The target is the bacterial addiction module toxin RelE: MYQIRYRSSAAKMLQRMPNNIAKTVVRKINQLAENPYAPNNNVTRLTGERGYRLRVGDWRVLYEIHDDTVIIEIVKIGPRGGVYR

The starting antibody Fv, numbered sequentially along each chain, is: VH: DVQLQESGPSLVKPSQTLSLTCSVTGDSITNRAWSWIRKFPGNRLEYMGFVNSEGNTSYNPSLKSRISITRDTSKNQYYLDLNSVTTEDTATYYCANRTLKYWGQGTLVTVSA VL: DIVLTQSPATLSVTPGNSVSLSCRASQSVNDQLHWYQQKSHESPRLLIKYASELMSGIPSRFSGSGSGTDFTLSINSVETEDFGMYFCQQRPTLNLTFGGGTKLEIK

Predicted complex (target, then binder):
């Protein structure tokens, strides 16, 4: 199982989100850990080496898959359209 | 610059534990995940499992009841223990990093009475 | 587990000719398909990662293509040092799997 690691900005956004939405986002992130490459209509590979985007309702999770350490790094969490800033 | 070297016995009797060491130079074993792979007679490769940078393990389901991968960060080594071996475990054993870019030279282990 | 089927099992070729080796996955692996060469008495060597990315130091006569389930390793103008075993390997699952291999031998 991949280990999940949050950057500080992503962790701070989770604390600022409504609790019910944050719980759903964490649950969807944790589902990636068993196989982050499994077919998933809510996942888009981004331009670049390891960048991915997970859609959770109106929210977006940017993450990287680090295969050499077996870590999924959660880079940023934000609302649609604002997560790339 | 990463180099790996397997070491251990070349002959193991059935029902015993096969124990191998991988010595890593050129990087700290805490910086990566590290794997064991074996090649059977007839050229079939089998991934056995890994230990990650945090010391957590994941094993091939077919071996899960018999395999243990451990490490000693002070020696920069990681280890394979395979319990209750049979002649079907005769293979060349390799250590490698998780992405299988860096490989050891391999060590042939024969399981025979 | 994801099963990788390589064909042909053996490929005989005269040096100077070009060849293609096939790897088919039982389910999509996107681009997470990697190619290895193993010569007698040597460890496997990574040739191509992510289906088409040639590793540093690998001759440009090697190339890879494909995505999803169907992948090809091509060798343009085979040289005598190219004979040996070729394996494909998938990475999407934690338990990595290999194809059965293709033996490239002199005709």
């Amino acid at each position: 199982m991949y280990q999940i690691r949050y950057r500080s900005s992503a962790a701070k956004m989770l604390q600022r989100m409504p609790n019910n939405i944050a719980k759903t986002v964490v649950r969807k992130i944790n589902q990636l850990a068993e196989n982050p490459y499994a077919p998933n209509n809510n996942v888009t590979r981004l331009t670049g080496e390891r960048g991915y985007r997970l859609r959770v309702g109106d929210w977006r999770v940017l993450y990287e898959i680090h295969d050499d350490t077996v870590i999924i790094e959660i880079v940023k969490i934000g609302p649609r359209g604002g997560v790339y800033r | 610059d990463v180099q790996l070297q397997e070491s251990g016995p070349s002959l193991v009797k059935p029902s015993q534990t096969l124990s191998l060491t991988c010595s890593v130079t050129g990087d700290s074993i805490t910086n990566r995940a590290w794997s064991w792979i074996r090649k059977f007679p007839g050229n079939r490769l089998e991934y056995m499992g890994f230990v990650n940078s945090e010391g957590n393990t994941s094993y091939n389901p077919s071996l899960k009841s018999r395999i243990s991968i451990t490490r000693d960060t002070s020696k920069n080594q990681y280890y394979l223990d395979l319990n209750s071996v049979t002649t079907e475990d005769t293979a060349t054993y390799y250590c490698a990093n998780r992405t299988l870019k860096y490989w050891g030279q391999g060590t042939l282990v024969t399981v025979s009475a | 587990d994801i099963v990788l089927t390589q064909s042909p099992a053996t490929l005989s070729v005269t040096p100077g000719n070009s060849v293609s080796l096939s790897c088919r996955a039982s389910q999509s692996v996107n681009d997470q398909l990697h190619w290895y060469q193993q010569k007698s008495h040597e460890s496997p060597r990574l040739l191509i990662k992510y289906a088409s990315e040639l590793m540093s130091g690998i001759p440009s006569r090697f190339s890879g293509s494909g995505s999803g389930t169907d992948f090809t390793l091509s060798i343009n103008s085979v040289e005598t040092e190219d004979f040996g075993m070729y394996f494909c390997q998938q990475r999407p699952t934690l338990n990595l799997t290999f194809g059965g291999g293709t033996k490239l031998e002199i005709k």

All structures and binding effects here are computed, and it would take experiments to confirm them.

## Round 1: VL N30I

The swap VL N30I is predicted to be tolerated, with no real gain, so the parent stays. This CDR-L1 position only grazes target Y37, whether it holds asparagine or isoleucine. It probably sits too far out for a hydrophobic side chain to bury useful surface.

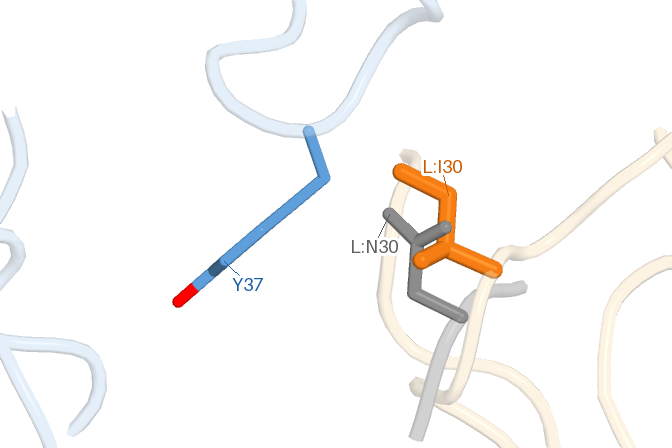
VL N30I beside target Y37, with the old side chain in gray, the new in orange and the target in blue. Throughout, dashed lines are the polar contacts of just the one model drawn; a bond that most other predictions lack is treated as absent in the text.

## Round 2: VL D31E

With VL D31E, computed binding is about level, and the aspartate is kept. In CDR-L1 it forms a salt bridge with target R45, whereas the longer glutamate finds no steady partner. Across the interface, VH R32 and VH N97 lose contacts with target D68, while VH N56 gains a hydrogen bond to target Q3. The changes may offset one another, or the bridge may be worth little.

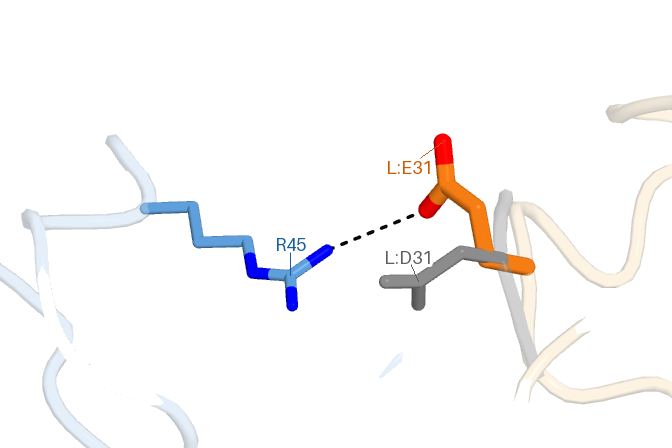
VL D31E shown with target R45.

## Round 3: VH F50E

VH F50E comes out far behind in the prediction and is dropped. The parent's CDR-H2 phenylalanine rests against target V70, but the variant cannot be placed reliably on RelE. A likely reason is that a carboxylate facing valine must shed water and gets no polar partner in return.

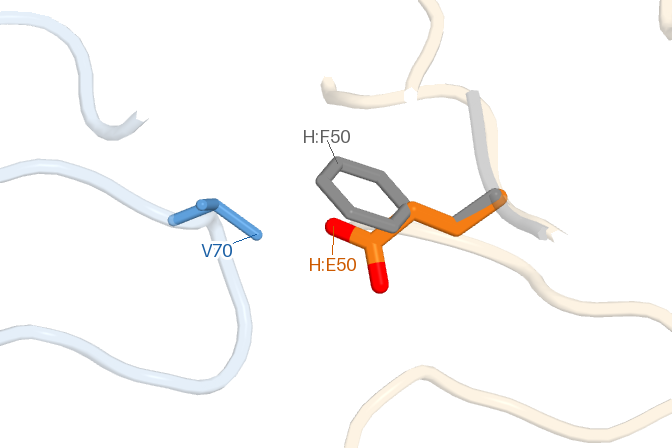
VH F50E laid onto the parent's pose, with target V70.

## Round 4: VH S53T

The calculation favors VH S53T, which becomes the parent. Serine and threonine both lie against target T69 from CDR-H2, and the neighboring VH E54 now hydrogen bonds to target Q3. Threonine keeps the hydroxyl and adds a methyl on a branched carbon, which may fill the space better or steady the loop.

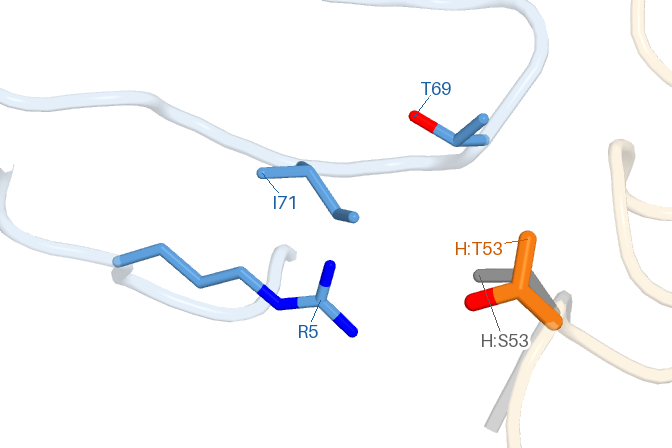
VH S53T among target R5, T69 and I71.

## Round 5: VH R32H and VH T53Y

Together, VH R32H and VH T53Y are predicted to be severely damaging, and neither is kept. In this parent, VH R32 of CDR-H1 brushes target D68 and T69, and VH T53 sits against that same threonine. The variant has no trustworthy bound arrangement. Tyrosine could crowd the site, and histidine gives up most of the positive charge near an aspartate, but the two effects cannot be separated.

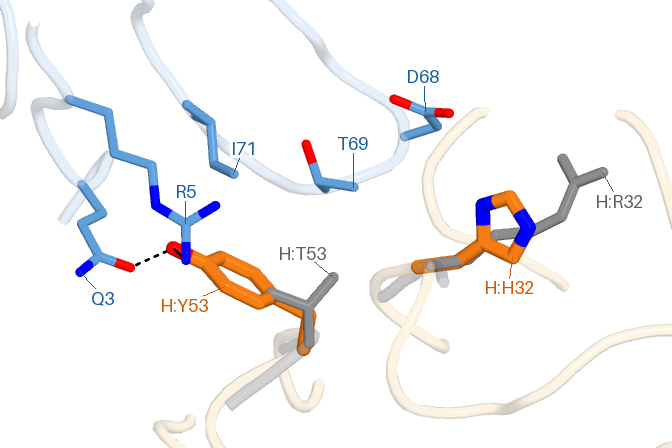
VH T53Y and VH R32H with target Q3, R5, D68, T69 and I71.

## Round 6: VH A33R

On swapping in VH A33R, computed binding goes down sharply, so the alanine stays. This CDR-H1 residue makes a backbone-to-backbone hydrogen bond with target D68 and nestles against target T69. With arginine, the model finds no convincing way to dock. Main chains this close leave little room, so I suspect the long side chain does not fit, however appealing its charge looks near an acidic loop.

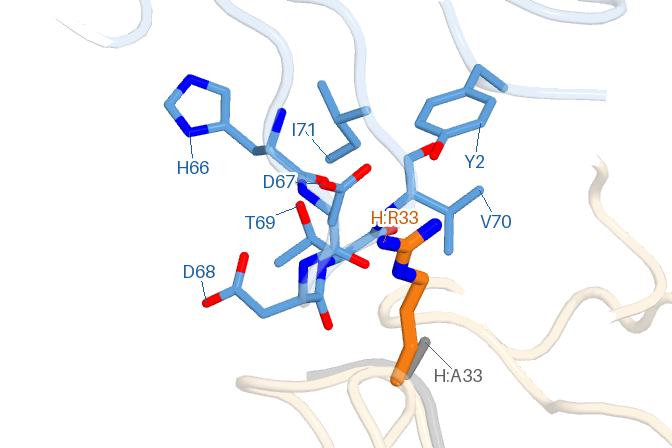
VH A33R laid onto the parent's pose, with target Y2, H66, D67, D68, T69, V70 and I71.

## Round 7: VH R32K and VL L94G

The pair VH R32K and VL L94G is computed to be unfavorable and is set aside. Lysine lies more firmly on target D68 than arginine did, but glycine in CDR-L3 loses the leucine's hold on target M1 and Y2. VH T99 gains a hydrogen bond to target D68, while VH A33, VH R98 and VL R91 lose packing along target D67 to T69. Removing a hydrophobic contact and loosening the loop could explain the loss, though neither swap is tested alone.

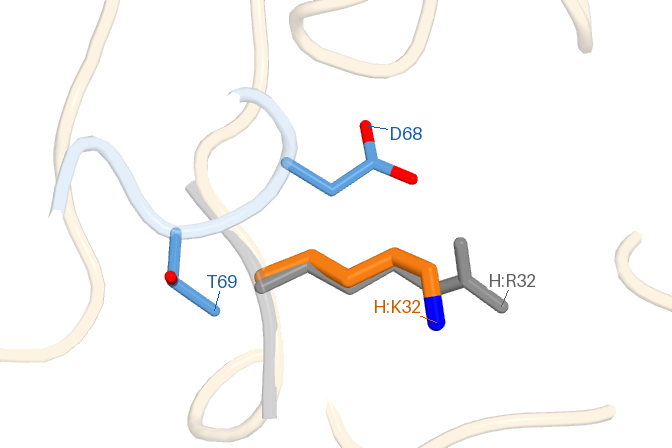
VH R32K beside target D68 and T69.

## Round 8: VH N52D

VH N52D comes out ahead in the prediction and is carried forward. The CDR-H2 asparagine only skims target T69, whereas aspartate hydrogen bonds to target Q3. VH T53 also bonds to that glutamine, as VH E54 lets go. Aspartate is nearly the same size as asparagine and a stronger acceptor, which plausibly suits the glutamine's amide without crowding the loop.

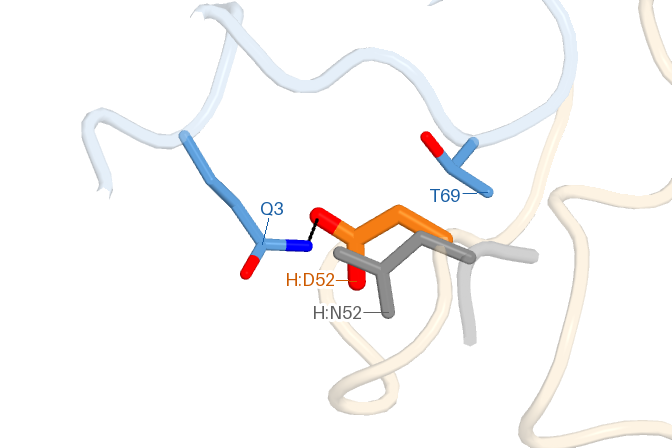
VH N52D with target Q3 and T69.

## Round 9: VH N56I and VL Q32L

Combining VH N56I with VL Q32L is computed to be neutral, leaving the parent as it is. In CDR-H2, isoleucine just reaches target Q3 where asparagine had no steady contact, and the bond from VH D52 to that glutamine disappears. In CDR-L1, leucine leans on target Y37 as glutamine did. Both swaps may be harmless, or a small gain may hide a small loss.

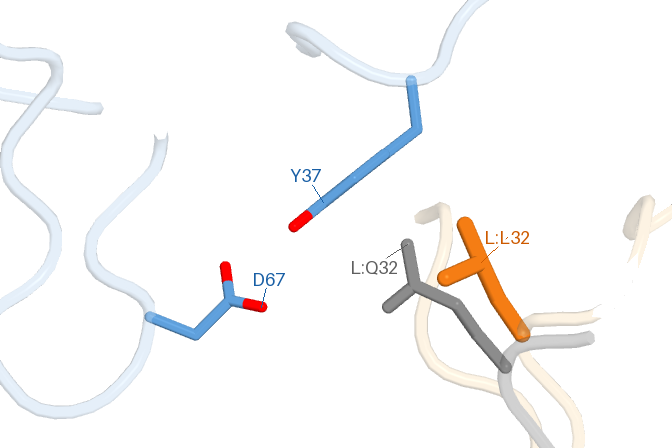
VL Q32L with target Y37 and D67.

## Round 10: VH R98Y and VH T99H

VH R98Y with VH T99H is strongly disfavored by the calculation, and both are discarded. In the parent's CDR-H3, VH R98 lies across target D68 and V70. VH T99 fits against target D67 and D68, hydrogen bonding to the latter through backbone and side chain. The variant's placement is too uncertain to read. Two rings probably disrupt this close fit, and a positive charge is lost beside the aspartates as well.

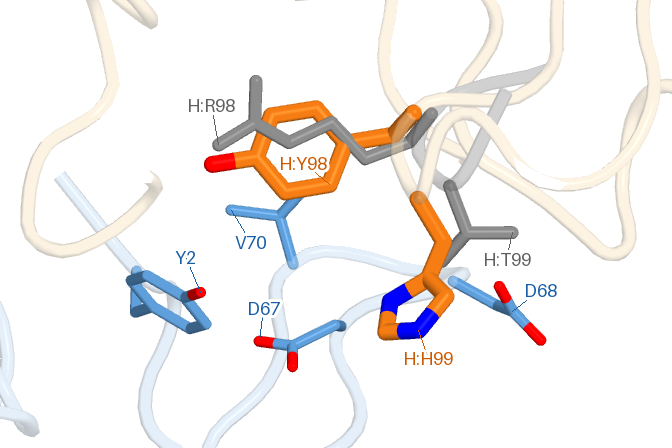
VH R98Y and VH T99H with target Y2, D67, D68 and V70.

## Round 11: VH T99Y and VL D31R

Computed binding goes down steeply for VH T99Y plus VL D31R, so the parent stands. No dependable complex emerges to compare with the threonine's bonds to target D68 or the aspartate's bridge to target R45. Tyrosine may be too large for the CDR-H3 site, and arginine would set like charges face to face. Either could be enough.

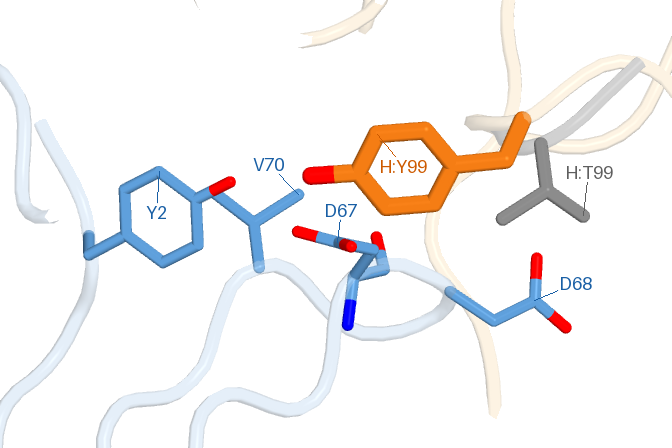
VH T99Y laid onto the parent's pose, with target Y2, D67, D68 and V70.

## Round 12: VL Q32L and VL P92Y

VL Q32L, now paired with VL P92Y, is predicted to be advantageous, and both enter the parent. Each position still meets target Y37, and the CDR-L3 tyrosine adds a backbone hydrogen bond to target N35. Target D67 gains a hydrogen bond from VL Y50 and loses its salt bridge with VL R91.

Replacing proline frees the backbone, and a ring alongside a leucine could cover the target tyrosine well. Round 9 hints that leucine is not sufficient, but it had a different partner there, so the credit belongs to the pair.

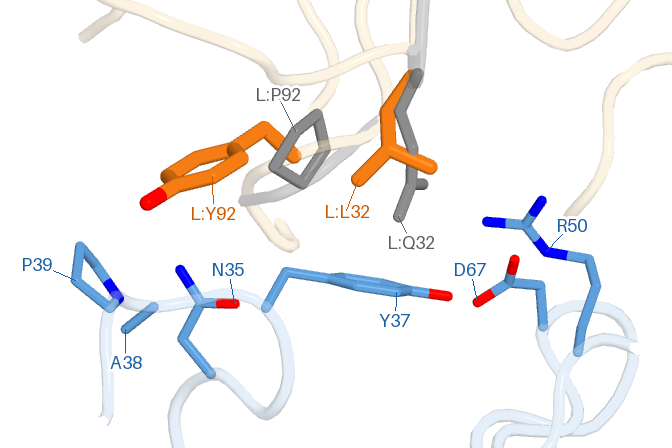
VL P92Y and VL Q32L with target N35, Y37, A38, P39, R50 and D67.

## Round 13: VL L32I

VL L32I comes out even in the prediction, and leucine remains. Both isomers sit against target Y37, suggesting that the exact branching matters little. VH R98 and VH T99 gain backbone hydrogen bonds to target D68 and VL R91 regains its bridge to target D67, while VL Y92 loses its bond to target N35. The added polar contacts bring no net benefit.

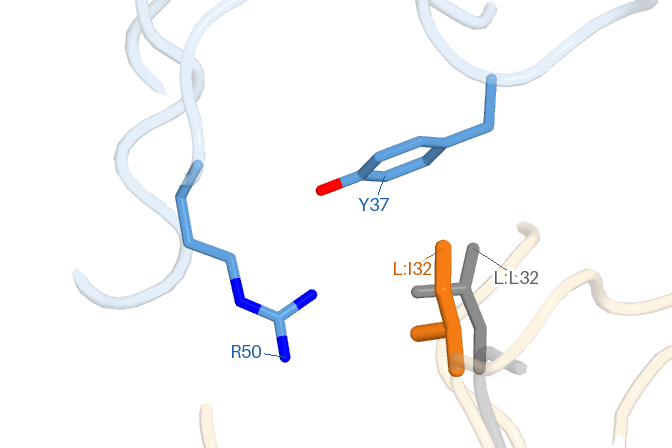
VL L32I beside target Y37 and R50.

## Round 14: VH F50L

The calculation is indifferent to VH F50L, so phenylalanine is retained. Leucine makes only glancing contact with target V70. Again the bridge from VL R91 to target D67 returns and the bond from VL Y92 to target N35 goes. Set beside the glutamate of round 3, this suggests that the position needs a nonpolar side chain more than it needs a ring.

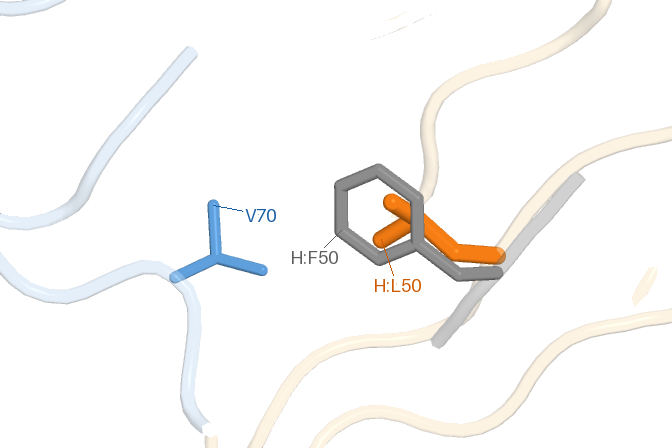
VH F50L next to target V70.

## Round 15: VL L96F

VL L96F leaves computed binding essentially unchanged and is not taken up. Neither side chain at this CDR-L3 position holds a contact with RelE, which probably explains why the extra bulk is tolerated. VL R91 once more bridges to target D67, without evident reward.

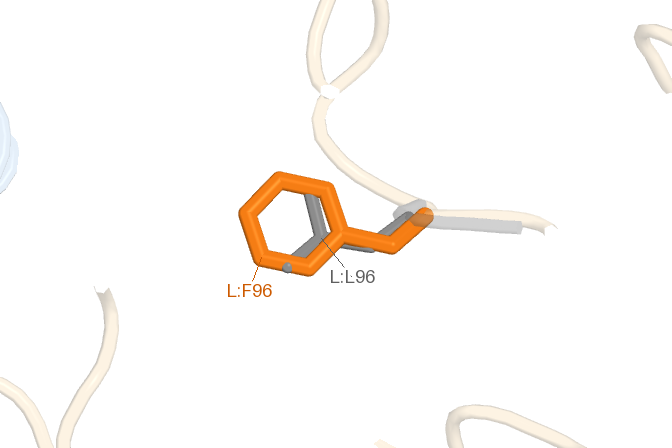
VL L96F, with no target residue near enough to draw.

## Round 16: VL Y92E

The swap VL Y92E is computed to be highly unfavorable, and tyrosine stays. Glutamate keeps both the backbone bond to target N35 and the contact with target Y37. Elsewhere, VL Y50 loses its bond to target D67 and VL L94 slips off target M1. These changes hardly account for so large a drop. My inference is that a charged group is a poor substitute for a nonpolar ring against the target tyrosine, even when it touches the same residue.

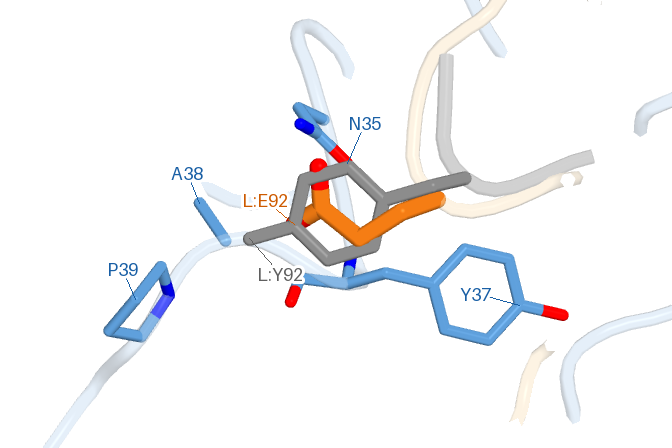
VL Y92E with target N35, Y37, A38 and P39.

## Round 17: VH R32Y and VH T53Q

VH R32Y with VH T53Q falls far behind the parent in the prediction and is rejected. Tyrosine still lies on target D68 but cannot make the salt bridge that arginine has in this parent, and VH N97 loses its hydrogen bond to the same aspartate. Glutamine keeps contact with target T69 and extends to target I71. That extra reach apparently does not repay stripping a carboxylate of polar partners, although glutamine may carry a cost of its own.

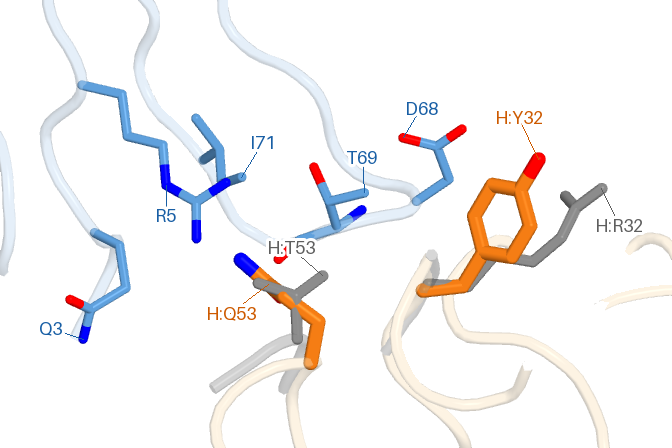
VH T53Q and VH R32Y with target Q3, R5, D68, T69 and I71.

## The resulting design

The best design is the parent made in round 12, carrying VH N52D, VH S53T, VL Q32L and VL P92Y: VH: DVQLQESGPSLVKPSQTLSLTCSVTGDSITNRAWSWIRKFPGNRLEYMGFVDTEGNTSYNPSLKSRISITRDTSKNQYYLDLNSVTTEDTATYYCANRTLKYWGQGTLVTVSA VL: DIVLTQSPATLSVTPGNSVSLSCRASQSVNDLLHWYQQKSHESPRLLIKYASELMSGIPSRFSGSGSGTDFTLSINSVETEDFGMYFCQQRYTLNLTFGGGTKLEIK

It comes out far ahead of the starting antibody in the prediction, with moderate confidence in the modelled interface.

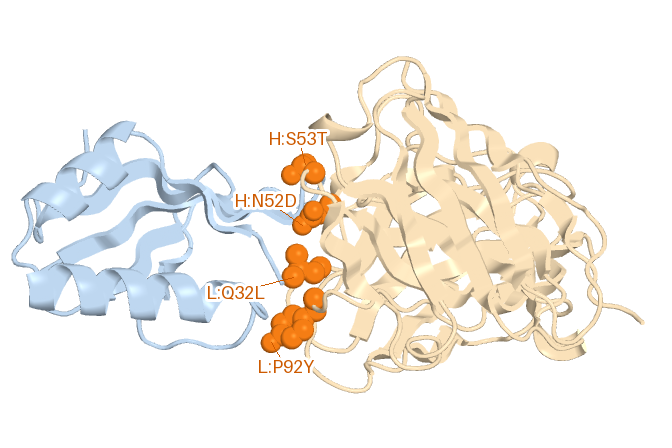
The whole final complex, with RelE in pale blue, the antibody in pale orange and the side chains that differ from the start as orange spheres.

## What RelE wants from a binder

The predictions favor a close, polar fit around target D67 to T69. Target D68 is the focus, taking a salt bridge from VH R32, a backbone bond from VH A33 and a hydrogen bond from VH N97, with VH R98 and VH T99 lying against it. A small residue appears necessary at VH 33. Keeping the arginines and VH T99 also looks safest, though that evidence comes only from paired swaps.

In CDR-H2, the calculation prefers a hydrophobic residue at VH 50 facing target V70, either phenylalanine or leucine. Its gains come from modest changes, aspartate at VH 52 and threonine at VH 53, near target Q3 and T69. Their hydrogen bonds to target Q3 do not persist in the final model, so the preference is firmer than that explanation for it.

For VL, the favored arrangement covers target Y37 with leucine or isoleucine at VL 32 and tyrosine at VL 92. It retains VL L94 against target M1 and Y2, and an acidic residue at VL 31, where aspartate bridges to target R45 and R50. The swaps at VL 30 and VL 96 make little difference.

The predictions argue against a carboxylate facing target V70 or Y37, against bulky side chains where VH closely approaches the acidic loop, and, less certainly, against a positive charge opposite target R45.